# Side-chain changes in a minibinder against an archaeal DUF167 domain-containing protein

The target is a DUF167 domain-containing protein from Archaea: MKIKIKVHSNSSQEKINKIDDNFYEVWLKEKPIDNKANLKIQQMLKEYFSCDVKIKSGFSSKIKILELIA

The starting minibinder: SSYAEELARRLKENKKIAEKVLAKLREAVKKGDAKLFKEFLKEADRLLAESNPISDEFLLELAKDFIDLMNQFDALMAAAGLSSSQ

In silico complex, binder last:
């Protein structure tokens, strides 16, 4: 299953909001882009979905495509 | 006003580039060409990463189209690959 997310970096909070079945908004405190933000995003989504996640596209973008790996 | 006009022009330009990348991905899906699809997907990834004035709405629409094509390609490859499972 593939989803798209919109990432809000440098936020005062960490949260995930479901917009629809394949679109989520993610807030994180880390600065935008690069490895640390992407690792944090995968960790947050792994906990949220209870499965592994892999970034498929948008590695350096606020709009990312991820795959949920059952 | 000239700033708004420039922004609109850049968005129209980016939409044309995105349509070309989407057409390439659709062609690769139609041919079932995994190498070609992976090559054009790199173009798609660069387009998502561009820092020029691309609106969130445009990028979200583009991401939806990319997901649809990735799913179509995955389905095609799964059908082809299942015949060689051992």
């Amino acid at each position: 299953m593939k989803i798209k997310i919109k990432v809000h970096s440098n936020s005062s909070q960490e949260k995930i909001n479901k917009i629809d079945d394949n679109f989520y908004e993610v807030w994180l405190k880390e600065k935008p882009i690069d490895n640390k933000a992407n690792l944090k995003i995968q960790q947050m989504l792994k906990e949220y979905f209870s499965c592994d996640v892999k970034i498929k596209s948008g590695f350096s973008s606020k709009i990312k495509i991820l795959e949920l790996i059952a | 006003s000239s700033y708004a006009e420039e922004l609109a022009r850049r968005l129209k330009e980016n939409k044309k580039i995105a349509e070309k990348v989407l057409a390439k991905l659709r062609e690769a899906v139609k041919k079932g060409d995994a190498k070609l699809f992976k090559e054009f997907l790199k173009e798609a990834d660069r387009l998502l990463a561009e820092s020029n004035p691309i609106s969130d709405e445009f990028l979200l629409e583009l991401a939806k189209d990319f997901i649809d094509l990735m799913n179509q390609f995955d389905a095609l490859m799964a059908a082809a690959g299942l015949s060689s499972s051992q």

Every structure and every effect on binding described here is predicted by computation, not measured.

## Round 1: methionine 70 to valine

Changing methionine 70 to valine is predicted to be severely damaging. In the starting design, our first reference, Met70 on helix 3 lies against the target's Lys2 and Ile65. With valine, no reliable complex is predicted. A short, branched side chain probably cannot span that gap, and it also suits a helix less well.

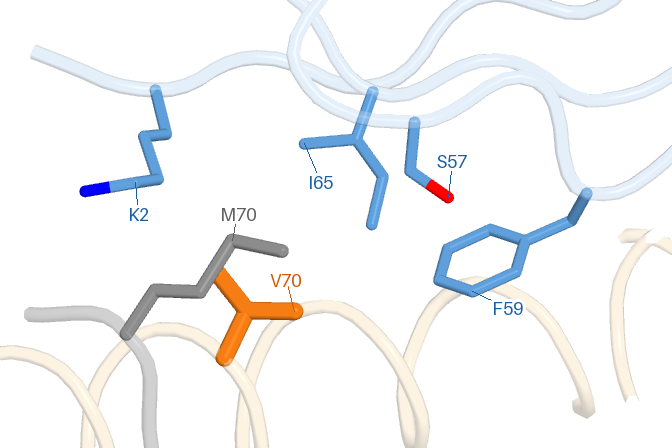
Methionine 70 to valine, with the old side chain in gray, the new in orange, and target Lys2, Ser57, Phe59 and Ile65 in blue. Throughout, dashed lines are the polar contacts of just the one model drawn; the description keeps to bonds found in a majority of the models.

## Round 2: lysine 64 to tyrosine

Lysine 64 to tyrosine is predicted to be neutral. Lys64, on helix 3, only grazes target Lys4, and the ring does no more. A backbone hydrogen bond from binder Leu60 to that lysine disappears at no evident cost. The reference stays.

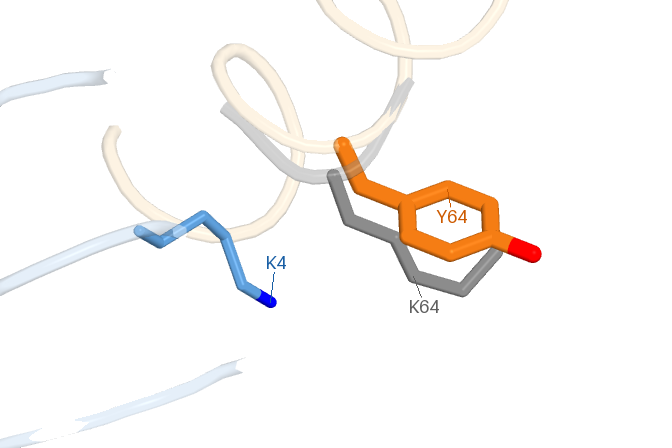
Lysine 64 to tyrosine, beside target Lys4.

## Round 3: isoleucine 67 to glutamine

Isoleucine 67 to glutamine comes out behind in the prediction. From helix 3, Ile67 covers target Lys2, Ile3, Lys4 and Ile65. Glutamine keeps only Lys2, adding a hydrogen bond to its backbone, and binder Phe66 loses target Ile65. The new bond apparently cannot repay the lost nonpolar packing.

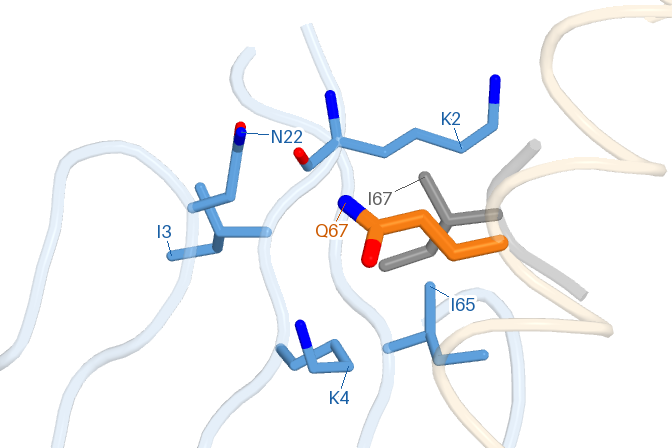
Isoleucine 67 to glutamine, with target Lys2, Ile3, Lys4, Asn22 and Ile65.

## Round 4: aspartate 74 to serine

Changing aspartate 74 to serine is expected to hurt badly. Asp74, on helix 3, forms a salt bridge with target Lys2, although it also sits near the like charge of target Glu67. The serine variant cannot be placed on the target with confidence, suggesting that the attraction outweighs the repulsion.

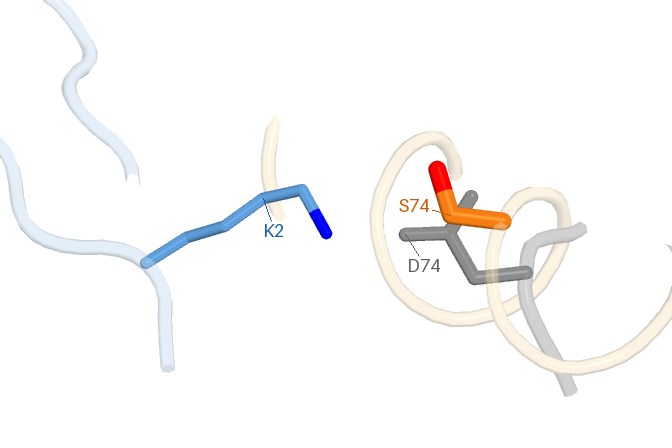
Aspartate 74 to serine near target Lys2, with the variant overlaid on the reference pose.

## Round 5: aspartate 56 to tryptophan

The prediction puts aspartate 56 to tryptophan far behind. Asp56, early in helix 3, pairs with both Lys6 and Lys62 of the target, whereas tryptophan yields no convincing binding mode. Lost charge pairing, added bulk or both could be responsible.

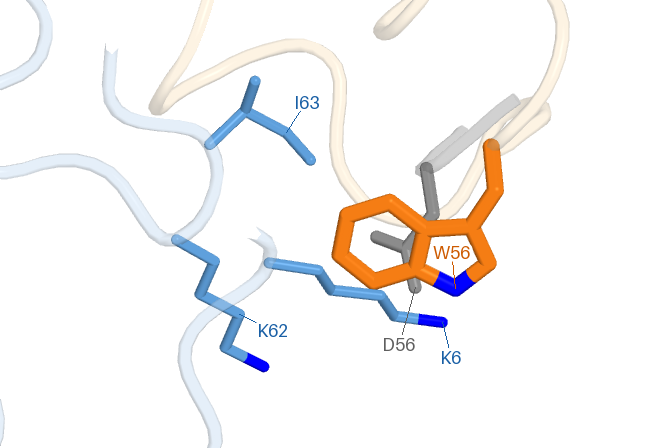
Aspartate 56 to tryptophan, with target Lys6, Lys62 and Ile63.

## Round 6: leucine 60 to tyrosine

Leucine 60 to tyrosine is predicted to be tolerated, without displacing the reference. Leu60, on helix 3, touches target Lys4, Phe23 and Ile63. Tyrosine keeps the first two but loses Ile63 and the backbone hydrogen bond to Lys4.

On helix 2, binder Asn52 picks up target Ser61 and Lys62, while binder Asp45 trades its hydrogen bond to target Ser57 for one to the Phe59 backbone. Gains and losses seem to cancel.

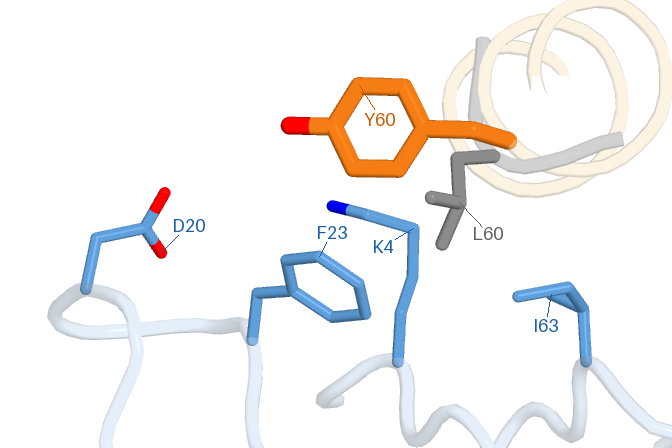
Leucine 60 to tyrosine, with target Lys4, Asp20, Phe23 and Ile63.

## Round 7: leucine 60 to phenylalanine

Leucine 60 to phenylalanine comes out level in the prediction. Of leucine's target partners, the ring retains only Phe23, while binder Asp45 and Asn52 gain hydrogen bonds to target Phe59 and Lys62, respectively. The position appears to accept several large, mostly nonpolar side chains. Leucine stays.

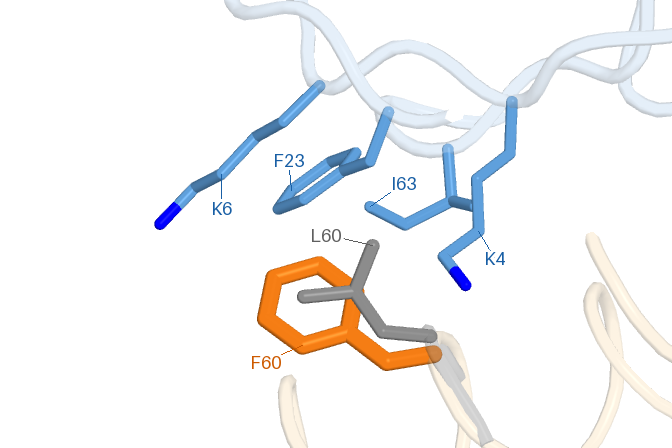
Leucine 60 to phenylalanine, with target Lys4, Lys6, Phe23 and Ile63.

## Round 8: alanine 63 to tryptophan

Alanine 63 to tryptophan is predicted to be strongly deleterious. The alanine methyl sits where helix 3 meets the target's strands at Lys4 and Ile65. With tryptophan the model finds no dependable arrangement, most likely because the ring has no room.

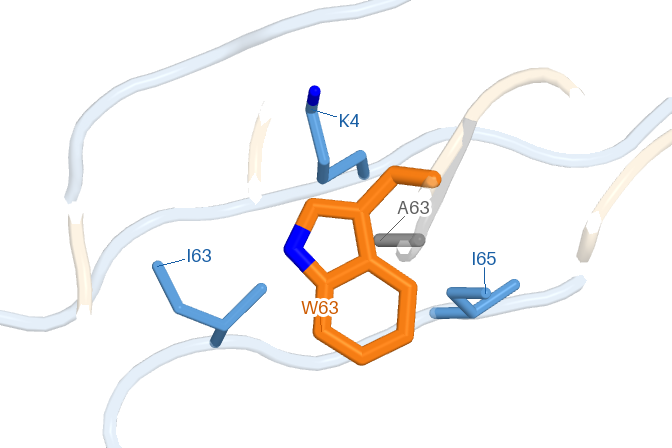
Alanine 63 to tryptophan, with target Lys4, Ile63 and Ile65.

## Round 9: aspartate 45 to threonine

The predicted effect of aspartate 45 to threonine is neutral, so aspartate remains. From helix 2, Asp45 hydrogen-bonds to target Ser57 and the Gly58 backbone, and threonine preserves the Ser57 bond. Binder Leu48 leaves target Ser57, Gly58 and Ser61, joining binder Leu62 and Ala63 against target Phe59. A negative charge seems dispensable here.

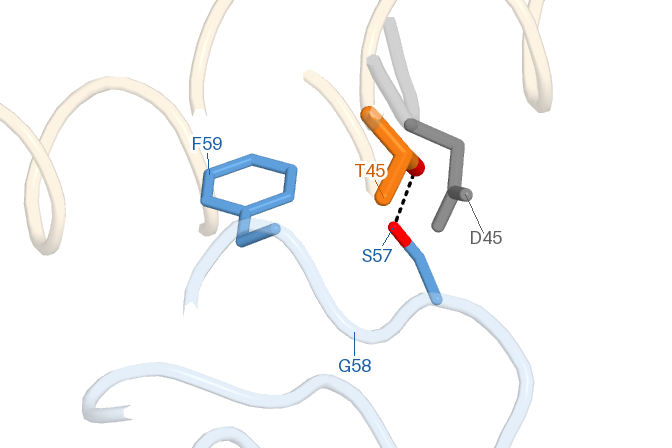
Aspartate 45 to threonine, with target Ser57, Gly58 and Phe59.

## Round 10: aspartate 45 to tyrosine

Aspartate 45 to tyrosine is expected to hurt. The ring rests on target Gly58 and Phe59 but makes neither of aspartate's hydrogen bonds. The surrounding contacts shift just as they do with threonine, so the difference plausibly lies in how well a compact polar group fits this edge of the loop.

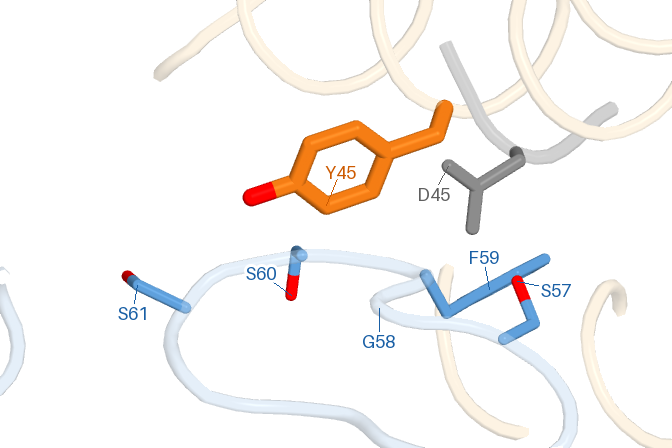
Aspartate 45 to tyrosine, with target Ser57 through Ser61.

## Round 11: lysine 64 to aspartate

Lysine 64 to aspartate comes out ahead in the prediction and becomes the reference. Where lysine hardly meets target Lys4, aspartate sits against it and forms a salt bridge. Since uncharged tyrosine makes no difference, the gain probably comes from adding a negative charge more than from removing a positive one. Binder Leu48, Leu62 and Ala63 also settle onto target Phe59, a shift that brings no net benefit in rounds 9 and 10.

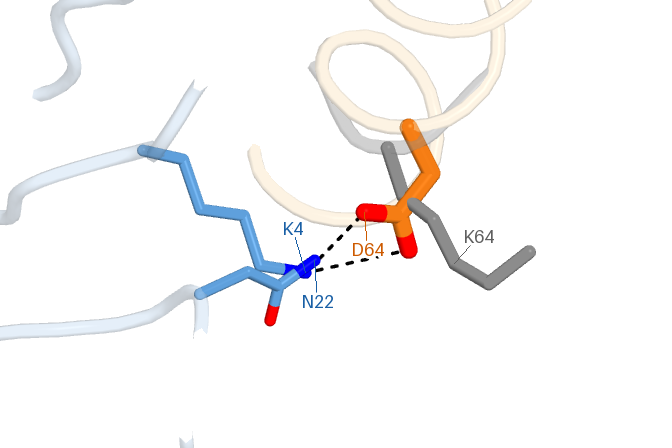
Lysine 64 to aspartate, with target Lys4 and Asn22.

## Round 12: alanine 44 to glycine

Alanine 44 to glycine is predicted to be beneficial and joins Asp64 in the reference. Neither residue at this helix 2 site makes lasting contact with the target. Nearby, binder Asp45 gains packing against target Phe59, and binder Ala49 forms a backbone-to-backbone hydrogen bond with it. Glycine usually destabilizes helices, but here its flexibility may let the helix adjust to the target's loop.

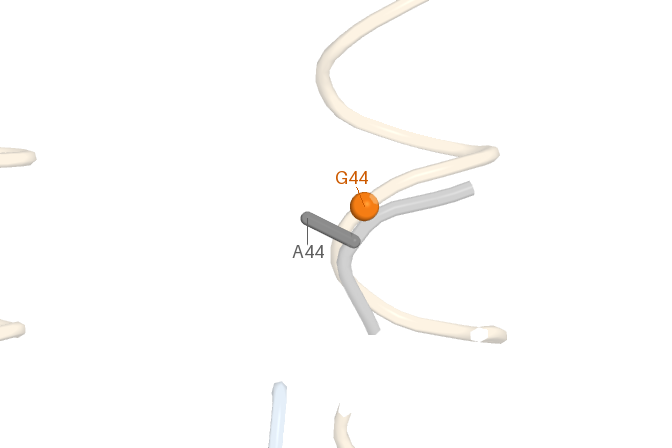
Alanine 44 to glycine, with no target residue near enough to draw.

## Round 13: alanine 63 to leucine

With alanine 63 changed to leucine, the design falls far behind in the prediction. Leucine keeps target Lys4 and Ile65 and exchanges Phe59 for Ile63, while binder Asp45 also loses its packing against Phe59. These modest shifts hardly explain so large a drop, but together with the tryptophan result they suggest crowding.

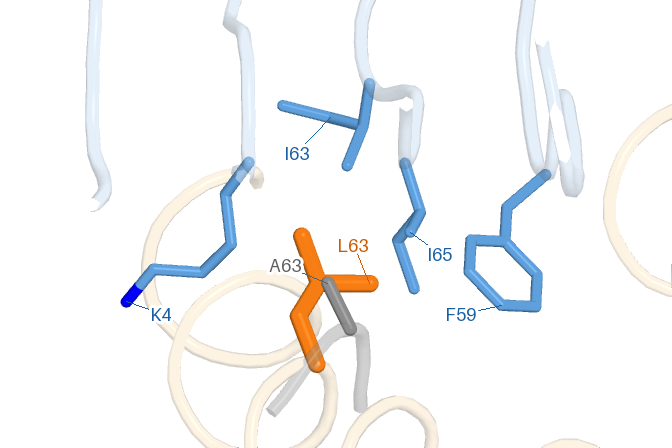
Alanine 63 to leucine, with target Lys4, Phe59, Ile63 and Ile65.

## Round 14: aspartate 45 to proline

Aspartate 45 to proline is predicted to be deleterious. Proline touches target Gly58 and Phe59 but gives up the hydrogen bonds to Ser57 and Gly58, and binder Ala49 loses its backbone bond to Phe59. Added contacts along helix 3 do not compensate. As with tyrosine, missing hydrogen bonds are a likely cause, and proline may also distort helix 2.

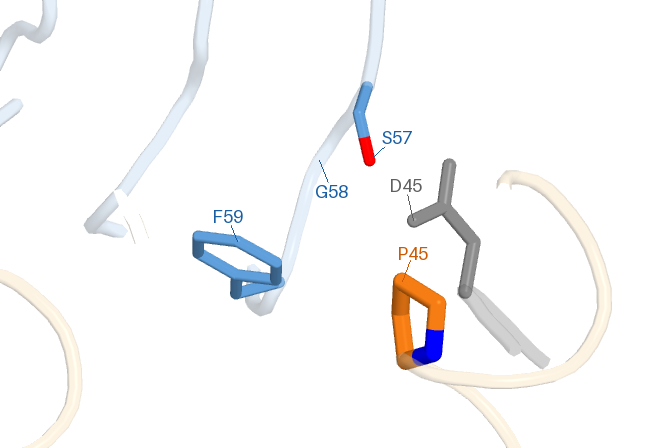
Aspartate 45 to proline, with target Ser57, Gly58 and Phe59.

## Round 15: asparagine 71 to tryptophan

Asparagine 71 to tryptophan is expected to hurt a great deal. Asn71, on helix 3, hydrogen-bonds to target Lys2, and the variant has no trustworthy predicted placement. Besides removing that bond, the ring may disturb a lysine that binder Ile67, Met70 and Asp74 also engage.

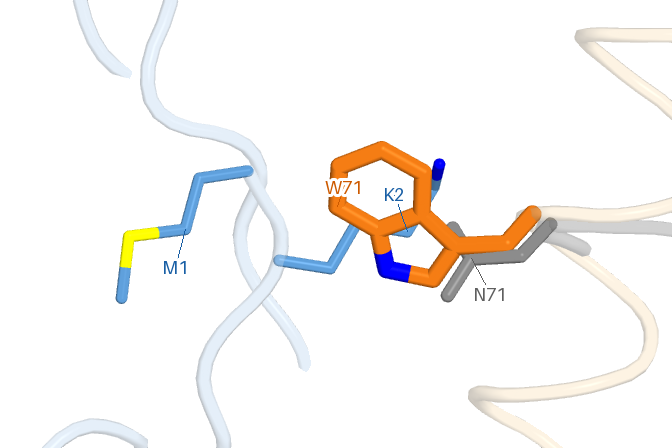
Asparagine 71 to tryptophan near target Met1 and Lys2, with the variant overlaid on the reference pose.

## Round 16: leucine 76 to valine

Leucine 76 to valine is predicted to be advantageous and is carried forward. Neither side chain at this helix 3 position steadily touches the target. Binder Leu48 moves from target Phe59 to Ser57, binder Ala49 and Asn52 gain target Ser60 and Lys62, respectively, and binder Asp45 loses some packing. The effect looks indirect, and the contacts do not reveal its cause.

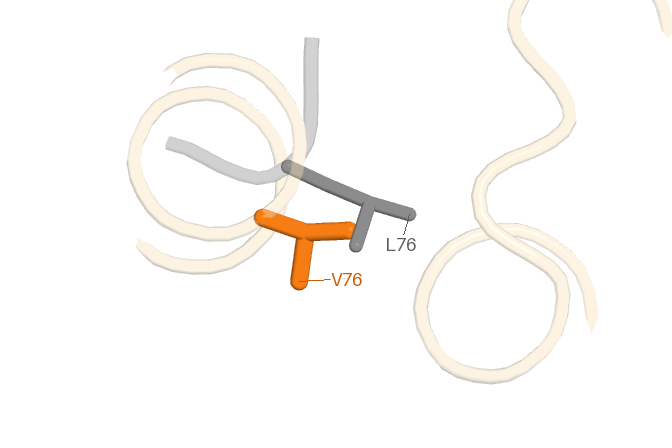
Leucine 76 to valine, with no target residue near enough to draw.

## Round 17: alanine 63 to threonine

Alanine 63 to threonine comes out behind the new reference in the prediction. Threonine keeps target Ile65 but swaps Lys4 for Ile63, and binder Ile67 loses target Lys2 and Ile3. A new backbone hydrogen bond from binder Gln86 to target Lys54 does not offset this. Even a little extra bulk seems unwelcome.

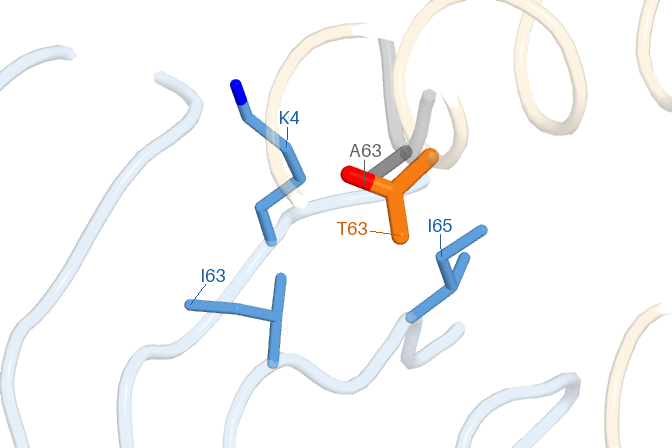
Alanine 63 to threonine, with target Lys4, Ile63 and Ile65.

## The resulting design and what the target wants

The best design combines lysine 64 to aspartate, alanine 44 to glycine and leucine 76 to valine. It comes out far ahead of the start in the prediction, with a confidently modelled interface.

Its sequence: SSYAEELARRLKENKKIAEKVLAKLREAVKKGDAKLFKEFLKEGDRLLAESNPISDEFLLELADDFIDLMNQFDAVMAAAGLSSSQ

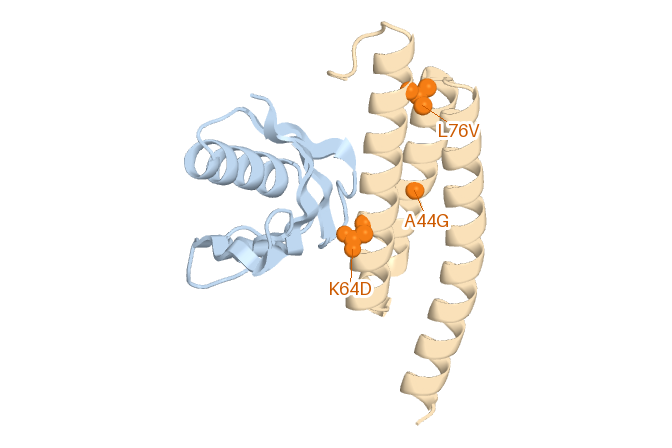
The final complex, with the target in pale blue, the binder in pale orange and the changed side chains as orange spheres.

The predictions favor a helix that meets the target's lysines with acidic or polar partners: binder Asp56 for Lys6 and Lys62, Asp64 for Lys4, and Asn71 and Asp74 for Lys2. Between these, they favor a nonpolar face over target Phe23, Ile63 and Ile65, formed by binder Leu59, Leu60, Ala63, Phe66, Ile67 and Met70. Position 60 accepts aromatic rings, while position 63 does best with alanine.

On helix 2, they favor a compact hydrogen-bonding residue at 45, aspartate or threonine, facing target Ser57 and the adjoining loop. Binder Gly44 and Val76 appear to help indirectly.

The changes to avoid, by these predictions, are enlarging position 63, putting tryptophan at 56 or 71, removing the acid at 74, shortening Met70 to valine, making 67 polar, and placing tyrosine or proline at 45.